Scientist: The target is a thioesterase from Gammaproteobacteria: MDALGHLNNVVYYRYAETARIHYLEKLGMFNKQSFLVLAQASCKYILPVVYPETLQIGVRCKKIGTTSIVFEYLFYSQQQQKTVATAQAVVVNLDKETNKSKPWSEQQRQDVFALEQTVNHIPEH

The starting binder is a nanobody, with both chains numbered sequentially: EVQLAESGGGLVEPGGSLRLSCAASGRDFSRLIMGWGRQAPGKQRELVATITPSGTTKYVDSVKGRFTISRDNAKNTVYLQMNSLKPEDTAVYYCNAFYTSGTPYFFISWGQGTQVTVSS

Backbone model:
Amino acid sequence: MDALGHLNNVVYYRYAETARIHYLEKLGMFNKQSFLVLAQASCKYILPVVYPETLQIGVRCKKIGTTSIVFEYLFYSQQQQKTVATAQAVVVNLDKETNKSKPWSEQQRQDVFALEQTVNHIPEH
Amino acid sequence: EVQLAESGGGLVEPGGSLRLSCAASGRDFSRLIMGWGRQAPGKQRELVATITPSGTTKYVDSVKGRFTISRDNAKNTVYLQMNSLKPEDTAVYYCNAFYTSGTPYFFISWGQGTQVTVSS
């Protein structure tokens, strides 16, 4: 918490990272030949969050490009019964040896669309 | 909503072992990706281990070979077996779940945590 008892902005990015990692683990996207790099992140703070509040973090794929995914997040306060923040993050698939961007495989792309279809969502592509 | 309750933390000597448990309720446990994270005093929360519904596991490098995550779908419980414990493993350990809730988003929940202290 910051000096005013509000949730520190850095904590939102940490929650988003955890949610993103779980999303990617569900799709089995980590491997020894590549790694994912956070290229951009942003957060929009809608309502202040004070201690103690319980937040739920929602994540989805907003857009899947050739070598990147844009993740979209919402942070929902159980105490306020409202979305208190939103965020986006861009991750890039890199080849571990060359540090060059690496396309998602056809299977990885299909797995993203199949997962998102379970919540009636079609990522931009 | 997924409710998570951790147990099994405590004080242990270096080289010792502990088994953490996390009971889950509120959603079909067999479809959840479960995990364990930890937060040491003054440090950022880090993911420690994950286990998929099919049983595939992943670990952060600092615990590979020492920690084992497992799940018992009949008991709606995930476990973290921690062996060869070191002082740097001292942290609050909490479990987490990845789930859906009828919106076009996938949600993660965290438990309240259980303290693990490794010292002489």

How does it sit?

Colleague: Mostly through CDR3. The binder's Phe106 and Ile108 form backbone hydrogen bonds with Val59 and Ile57 on a target strand, and its Tyr105 lies across that strand and the next. The binder's Phe98 rests against His22, Tyr23 and Lys26 on a target helix, which CDR1, CDR2 and framework residues also reach. All the structures and outcomes here are computed predictions, not measurements.

Scientist: Does binding rise after Y105W in CDR3?

Colleague: Yes, it is predicted to rise. Tryptophan covers the same target patch as tyrosine: Gly58, Val59 and Arg60 on one strand, and Glu72, Tyr73 and Leu74 on the other. Glycine has no side chain, so it probably leaves a flat spot that the larger ring fills better. This design becomes the parent, the best so far and the basis for further edits.

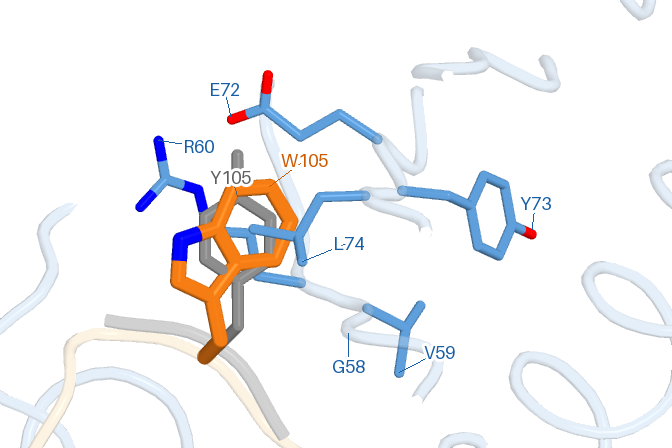
Y105W beside the target's Gly58, Arg60 and Leu74, with the old side chain gray, the new one orange and target residues blue. Dashes in these pictures mark polar contacts in a single prediction; some don't hold up in repeat predictions, and the text doesn't count them.

Scientist: Might W105Q be expected to bind more poorly?

Colleague: Yes, far poorer binding is expected. Glutamine retains only the target's Arg60, and the neighboring binder residue Phe106 loses side-chain contact with Val59 and Arg60. A flexible, polar amide seems a poor substitute for a broad ring. Trp105 stays.

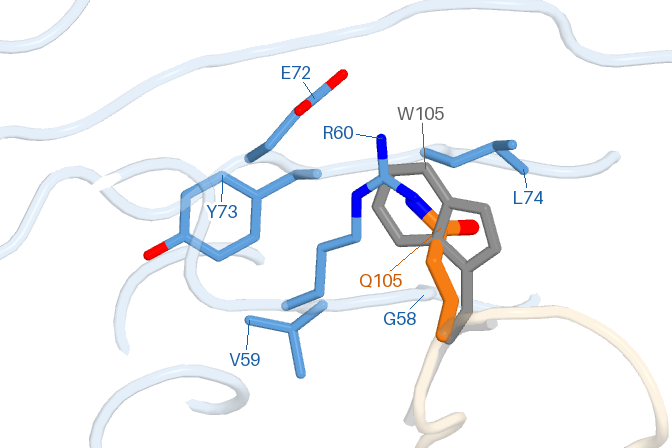
W105Q with the target's Gly58, Arg60 and Leu74.

Scientist: What consequence does F107L, also in CDR3, have for binding?

Colleague: Essentially none is predicted. Phenylalanine lies against the target's Ile57 and Gly58, whereas leucine only grazes that stretch, and the binder's Ser109 gains a hydrogen bond to Gln56. The ring appears dispensable, but with no net gain the parent keeps it.

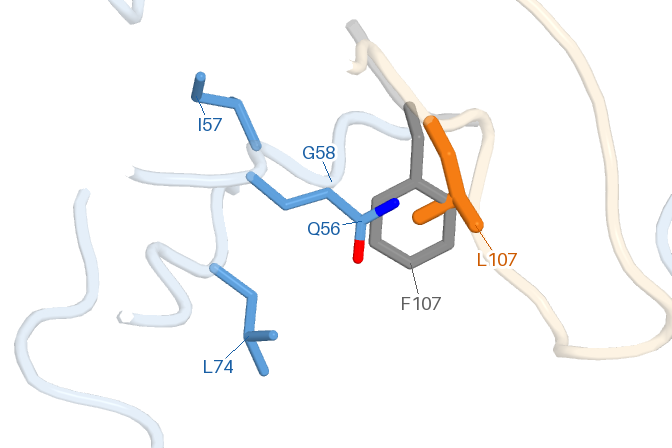
F107L with the target's Gln56, Ile57 and Gly58.

Scientist: Does binding rise after T50L in CDR2?

Colleague: No, predicted binding stays flat. Threonine touches His22 on the target helix, while leucine touches Glu25, which the binder's Lys58 now reaches too. It looks like an even trade, and Thr50 remains.

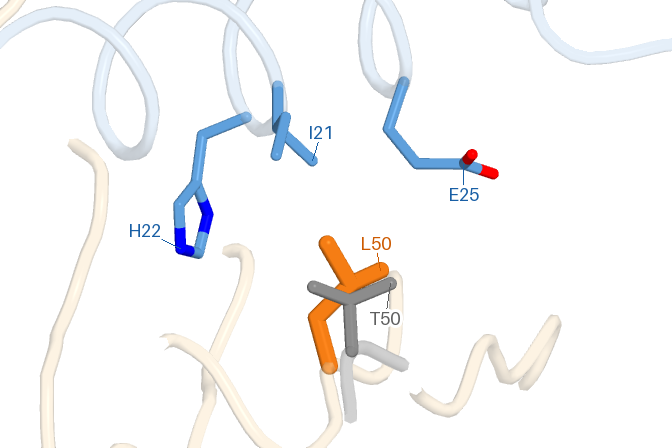
T50L with the target's Ile21, His22 and Glu25.

Scientist: Might P104G, in CDR3, bind more poorly?

Colleague: Yes, poorer binding is expected. Glycine keeps proline's backbone hydrogen bond to the target's Arg60, though the binder's Phe106 loses touch with that arginine. Proline restricts the backbone and glycine frees it, so the loop may be less firmly held in its binding shape. Pro104 stays.

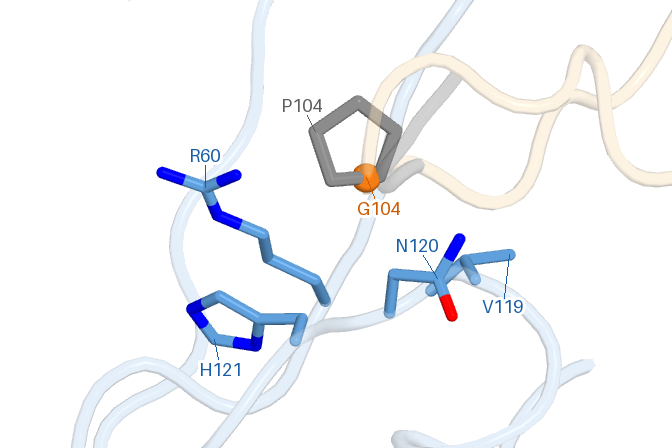
P104G with the target's Arg60, Val119 and His121.

Scientist: What does W105M do to binding?

Colleague: Predicted binding becomes weaker. Methionine still reaches the target's Gly58, Val59, Arg60 and Tyr73, but gives up Glu72 and Leu74. It costs less than glutamine did, which suggests that hydrophobicity helps, although a thin chain cannot cover what a ring does. The parent is unchanged.

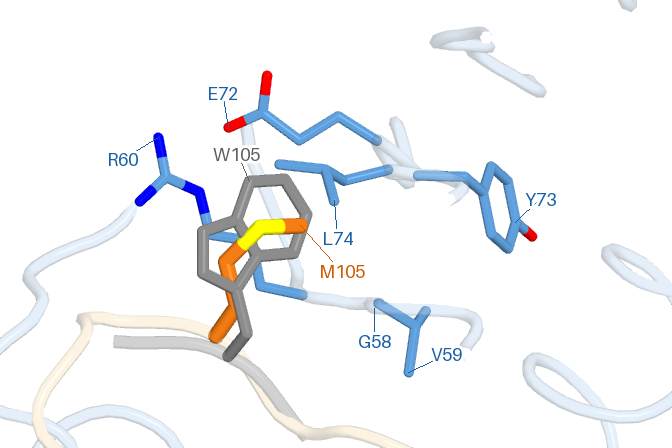
W105M with the target's Gly58, Glu72 and Leu74.

Scientist: Does binding rise after F106Y, the next CDR3 position?

Colleague: No, it stays about level in the model. Both rings sit among the target's Tyr23, Leu115 and Val119, and the backbone bond to Val59 holds. Tyrosine adds a hydrogen bond to the backbone of Leu115 but loses side-chain contact with Val59, Arg60 and Glu116. These changes may cancel out, and Phe106 is kept.

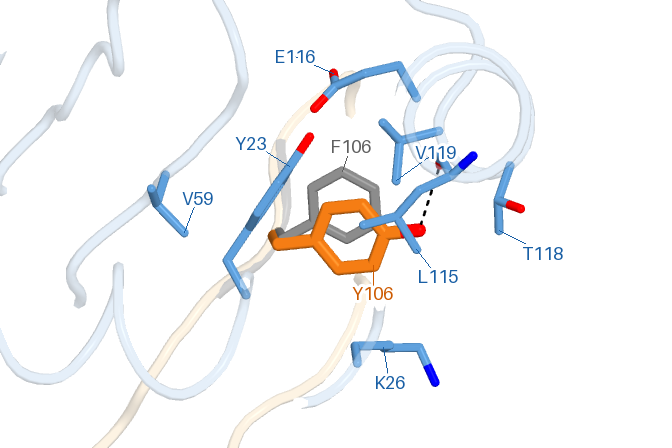
F106Y with the target's Tyr23, Leu115 and Val119.

Scientist: Might I108L, further along CDR3, bind more poorly?

Colleague: No, it should bind better, by the prediction. Leucine keeps the backbone bond to the target's Ile57 and still nestles against Thr18 and Ala19, while side-chain contact with His22 and Ile57 drops away. Those contacts don't explain a gain. Perhaps leucine, branching farther from the backbone, fits more comfortably between helix and strand. This is the new parent.

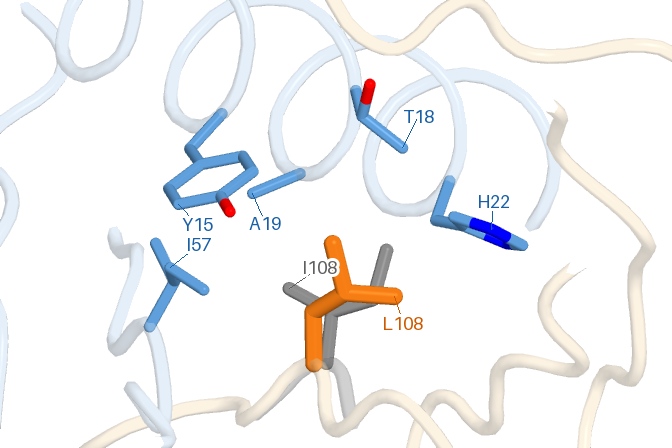
I108L with the target's Thr18, Ala19 and Ile57.

Scientist: What consequence does F98L, in CDR3, have?

Colleague: Predicted binding becomes much weaker. Leucine still meets the target's His22, Tyr23 and Lys26, but no longer reaches Val59. Phenylalanine spans the gap from helix to strand, and its flat ring probably suits the histidine and tyrosine beside it. Phe98 stays.

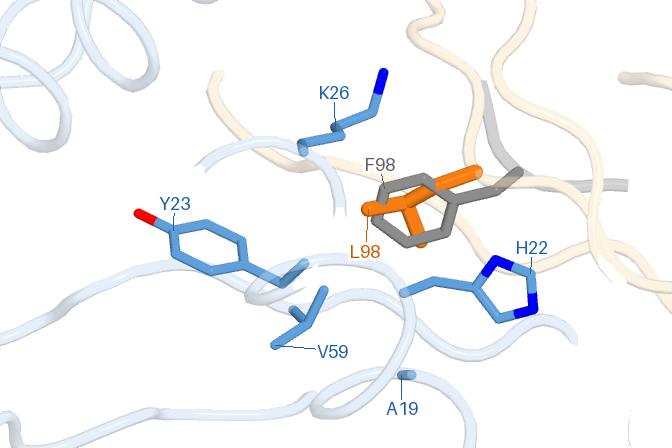
F98L with the target's His22, Tyr23 and Val59.

Scientist: Does binding rise after T103H in CDR3?

Colleague: No, the prediction stays flat. Threonine and histidine alike only brush the target's Val119, so this side chain seems to have little to do. A new contact elsewhere, from the binder's Arg45 to the target's Tyr15, brings no evident benefit. The parent keeps Thr103.

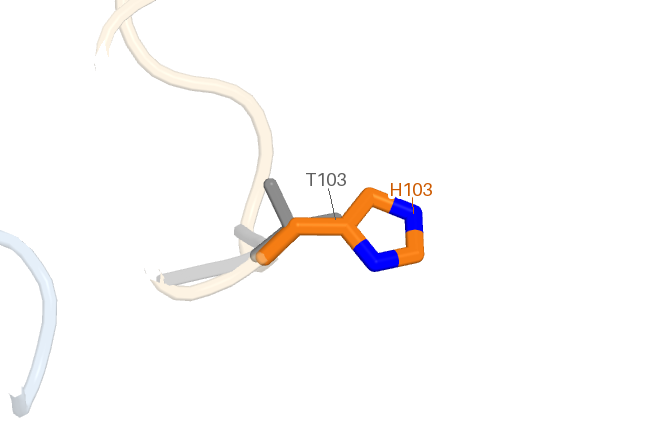
T103H, with no target residue close enough to be drawn.

Scientist: Might L108S bind more poorly?

Colleague: Yes, far poorer binding is expected. Serine keeps the backbone bond to the target's Ile57 and still touches Ala19, but loses Thr18. The binder's Thr50 also lets go of His22 and Glu25. A small polar side chain likely leaves the space underfilled, and backbone pairing does not make up for it. Leu108 stays.

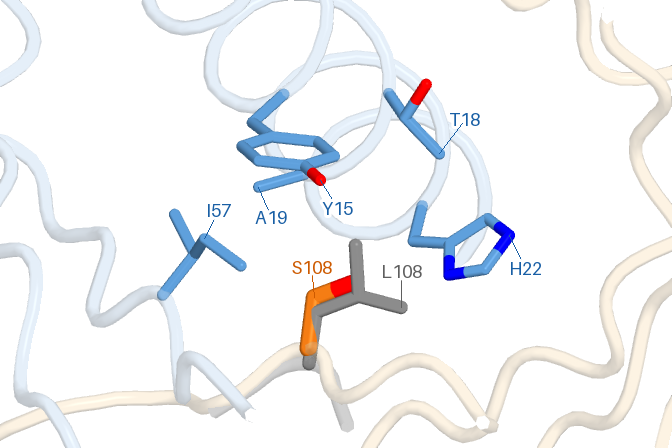
L108S with the target's Thr18, Ala19 and Ile57.

Scientist: How does F98G affect binding?

Colleague: It becomes much weaker in the model. With the side chain gone, the position has no lasting contact with the target's His22, Tyr23, Lys26 or Val59, and the binder's Thr50 again releases the helix. Together with the leucine result, this suggests that the ring is an anchor, and the parent retains it.

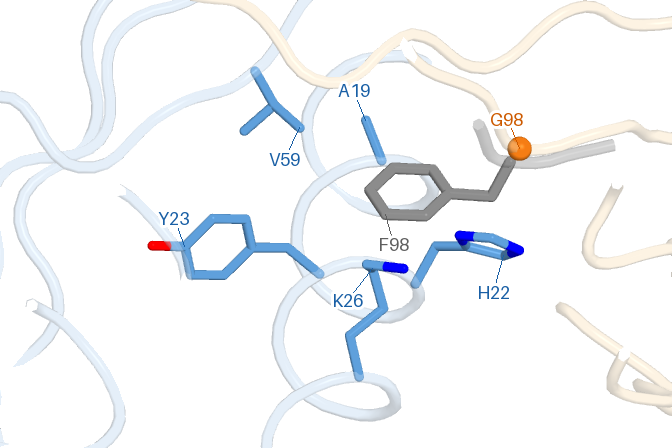
F98G with the target's His22, Tyr23 and Lys26.

Scientist: Does binding rise after L32Y in CDR1?

Colleague: Yes, a rise is predicted. Neither leucine nor tyrosine stays in contact with the target, so direct contacts don't account for it. The binder's Phe98 does gain the target's Ala19, which hints that tyrosine may help position CDR3 from within the nanobody. Tyr32 joins the parent.

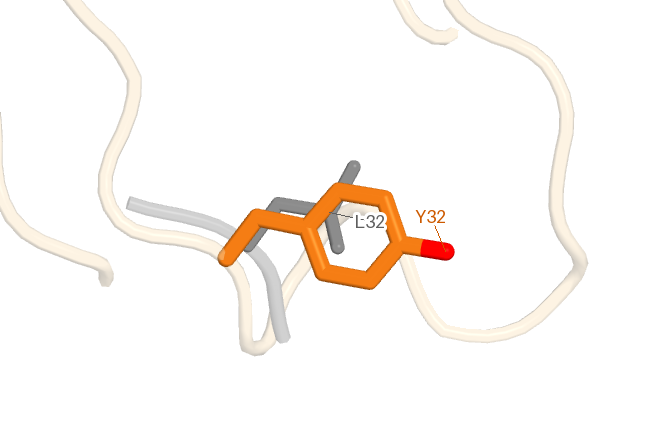
L32Y, with no target residue close enough to be drawn.

Scientist: With Tyr32 in place, might F98L bind more poorly?

Colleague: Yes, much poorer binding is again expected. Leucine now holds only the target's His22, losing Ala19, Tyr23, Lys26 and Val59. The binder's Arg31 and Lys58 pick up contacts with the helix, but these apparently cannot replace the ring. Phe98 stays.

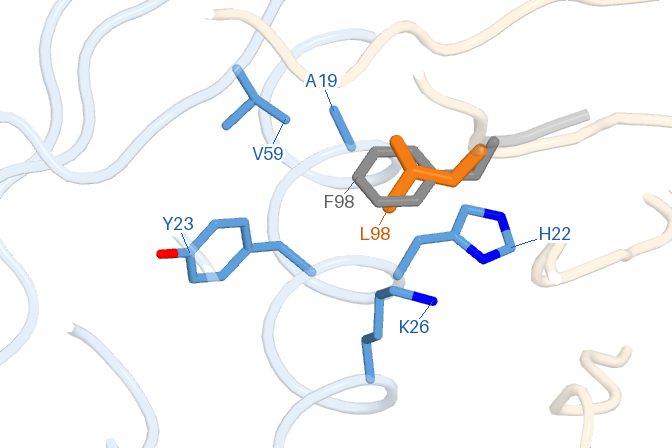
F98L with the target's Ala19, His22 and Val59.

Scientist: What consequence does W105Y, restoring the starting residue, have?

Colleague: Predicted binding becomes weaker, in agreement with the first step. Tyrosine keeps the target's Gly58, Val59, Arg60 and Leu74, but here misses Glu72 and Tyr73. It did reach them in the starting design, so the likelier general explanation is how fully the ring covers the patch. Trp105 remains.

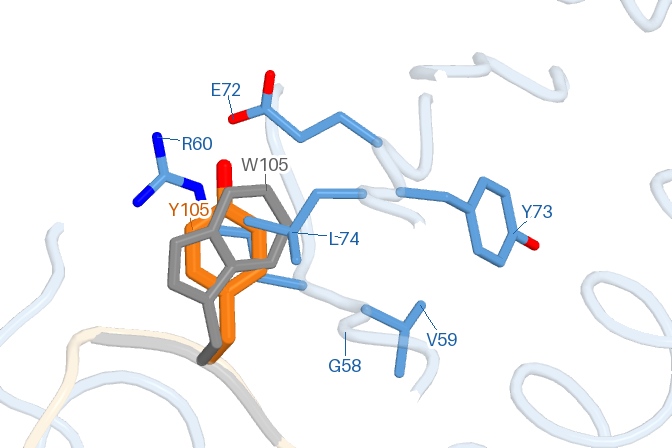
W105Y with the target's Gly58, Glu72 and Tyr73.

Scientist: Does binding rise after L108Q?

Colleague: No, it is predicted to fall sharply. Glutamine keeps the backbone pairing and adds hydrogen bonds to the target's Thr18 and the backbone of Tyr15 and Ala19. However, its side chain loses Ile57, and the binder's Ile33, Leu47 and Thr50 each lose a helix contact. Burying an amide means stripping away its water, a cost the new bonds may not repay. Leu108 stays.

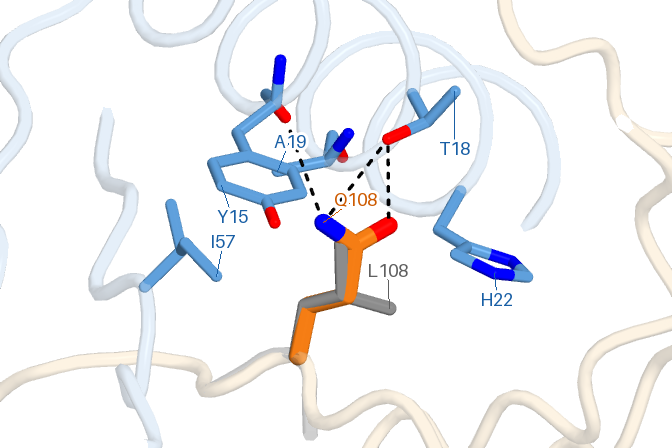
L108Q with the target's Tyr15, Thr18 and Ala19.

Scientist: Might L108Y bind more poorly?

Colleague: Yes, poorer binding is expected, though less severely than with serine or glutamine. Tyrosine keeps leucine's contacts and adds the target's His22, but the binder's Thr50 and Asn96 lose their hydrogen bonds to Glu25 and His22. Gains elsewhere, including a salt bridge from the binder's Lys58 to Glu25, fall short. The ring may be bulky enough to shift the helix contacts around it. The parent keeps leucine.

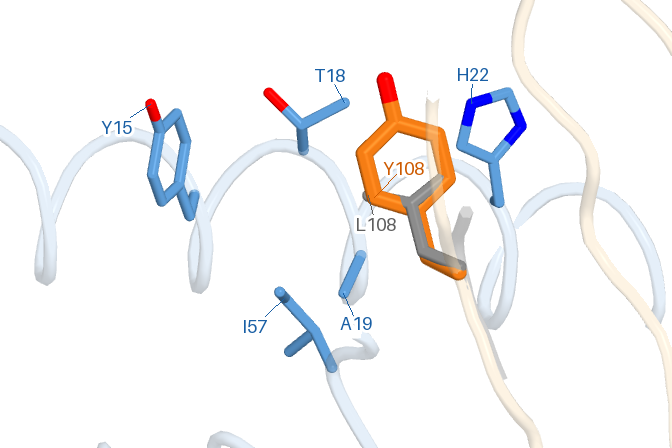
L108Y with the target's Thr18, His22 and Ile57.

Scientist: What does P104W do to binding?

Colleague: Predicted binding becomes much weaker, and the nanobody adopts a different pose. Proline offers a backbone bond to the target's Arg60, whereas the new tryptophan takes over the patch around Gly58 and Leu74 that Trp105 covers in the parent. The adjacent rings may compete for that spot, unsettling the loop. Pro104 stays.

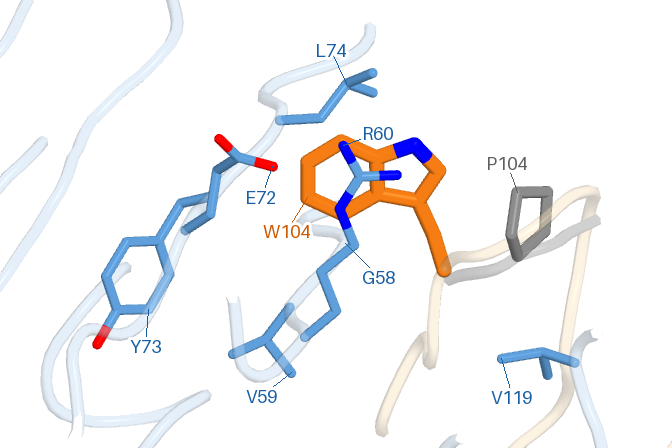
P104W with the target's Gly58, Arg60 and Leu74.

Scientist: Which design comes out best overall?

Colleague: The one carrying Y105W, I108L and L32Y. It is predicted to bind far better than the start, with a confidently modelled interface. Its sequence is: EVQLAESGGGLVEPGGSLRLSCAASGRDFSRYIMGWGRQAPGKQRELVATITPSGTTKYVDSVKGRFTISRDNAKNTVYLQMNSLKPEDTAVYYCNAFYTSGTPWFFLSWGQGTQVTVSS

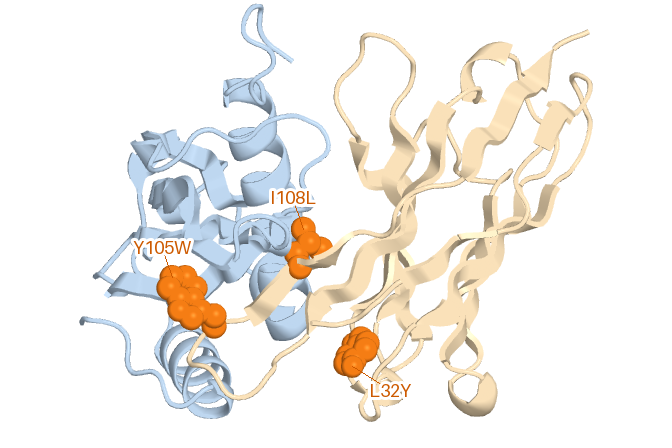
The whole final complex, with the target pale blue, the binder pale orange and the side chains that differ from the start as orange spheres.

Scientist: So what does this target want from a binder?

Colleague: The predictions favor a CDR3 that pairs its backbone with the target's Ile57 and Val59 and sets well-fitted hydrophobic side chains on either side. On the binder, that means phenylalanine at 98 to bridge helix and strand, tryptophan at 105 to cover the patch around the target's Gly58, and leucine at 108 against Thr18 and Ala19. Position 106 accepts either phenylalanine or tyrosine. Proline at 104 and tyrosine at 32 are favored, possibly because they shape the loop, while 50, 103 and 107 tolerate the edits tried.

The predictions argue against shrinking 98 or 105, putting a polar or oversized side chain at 108, and replacing Pro104 with glycine or tryptophan. Extra hydrogen bonds do not appear to make up for a poorer hydrophobic fit.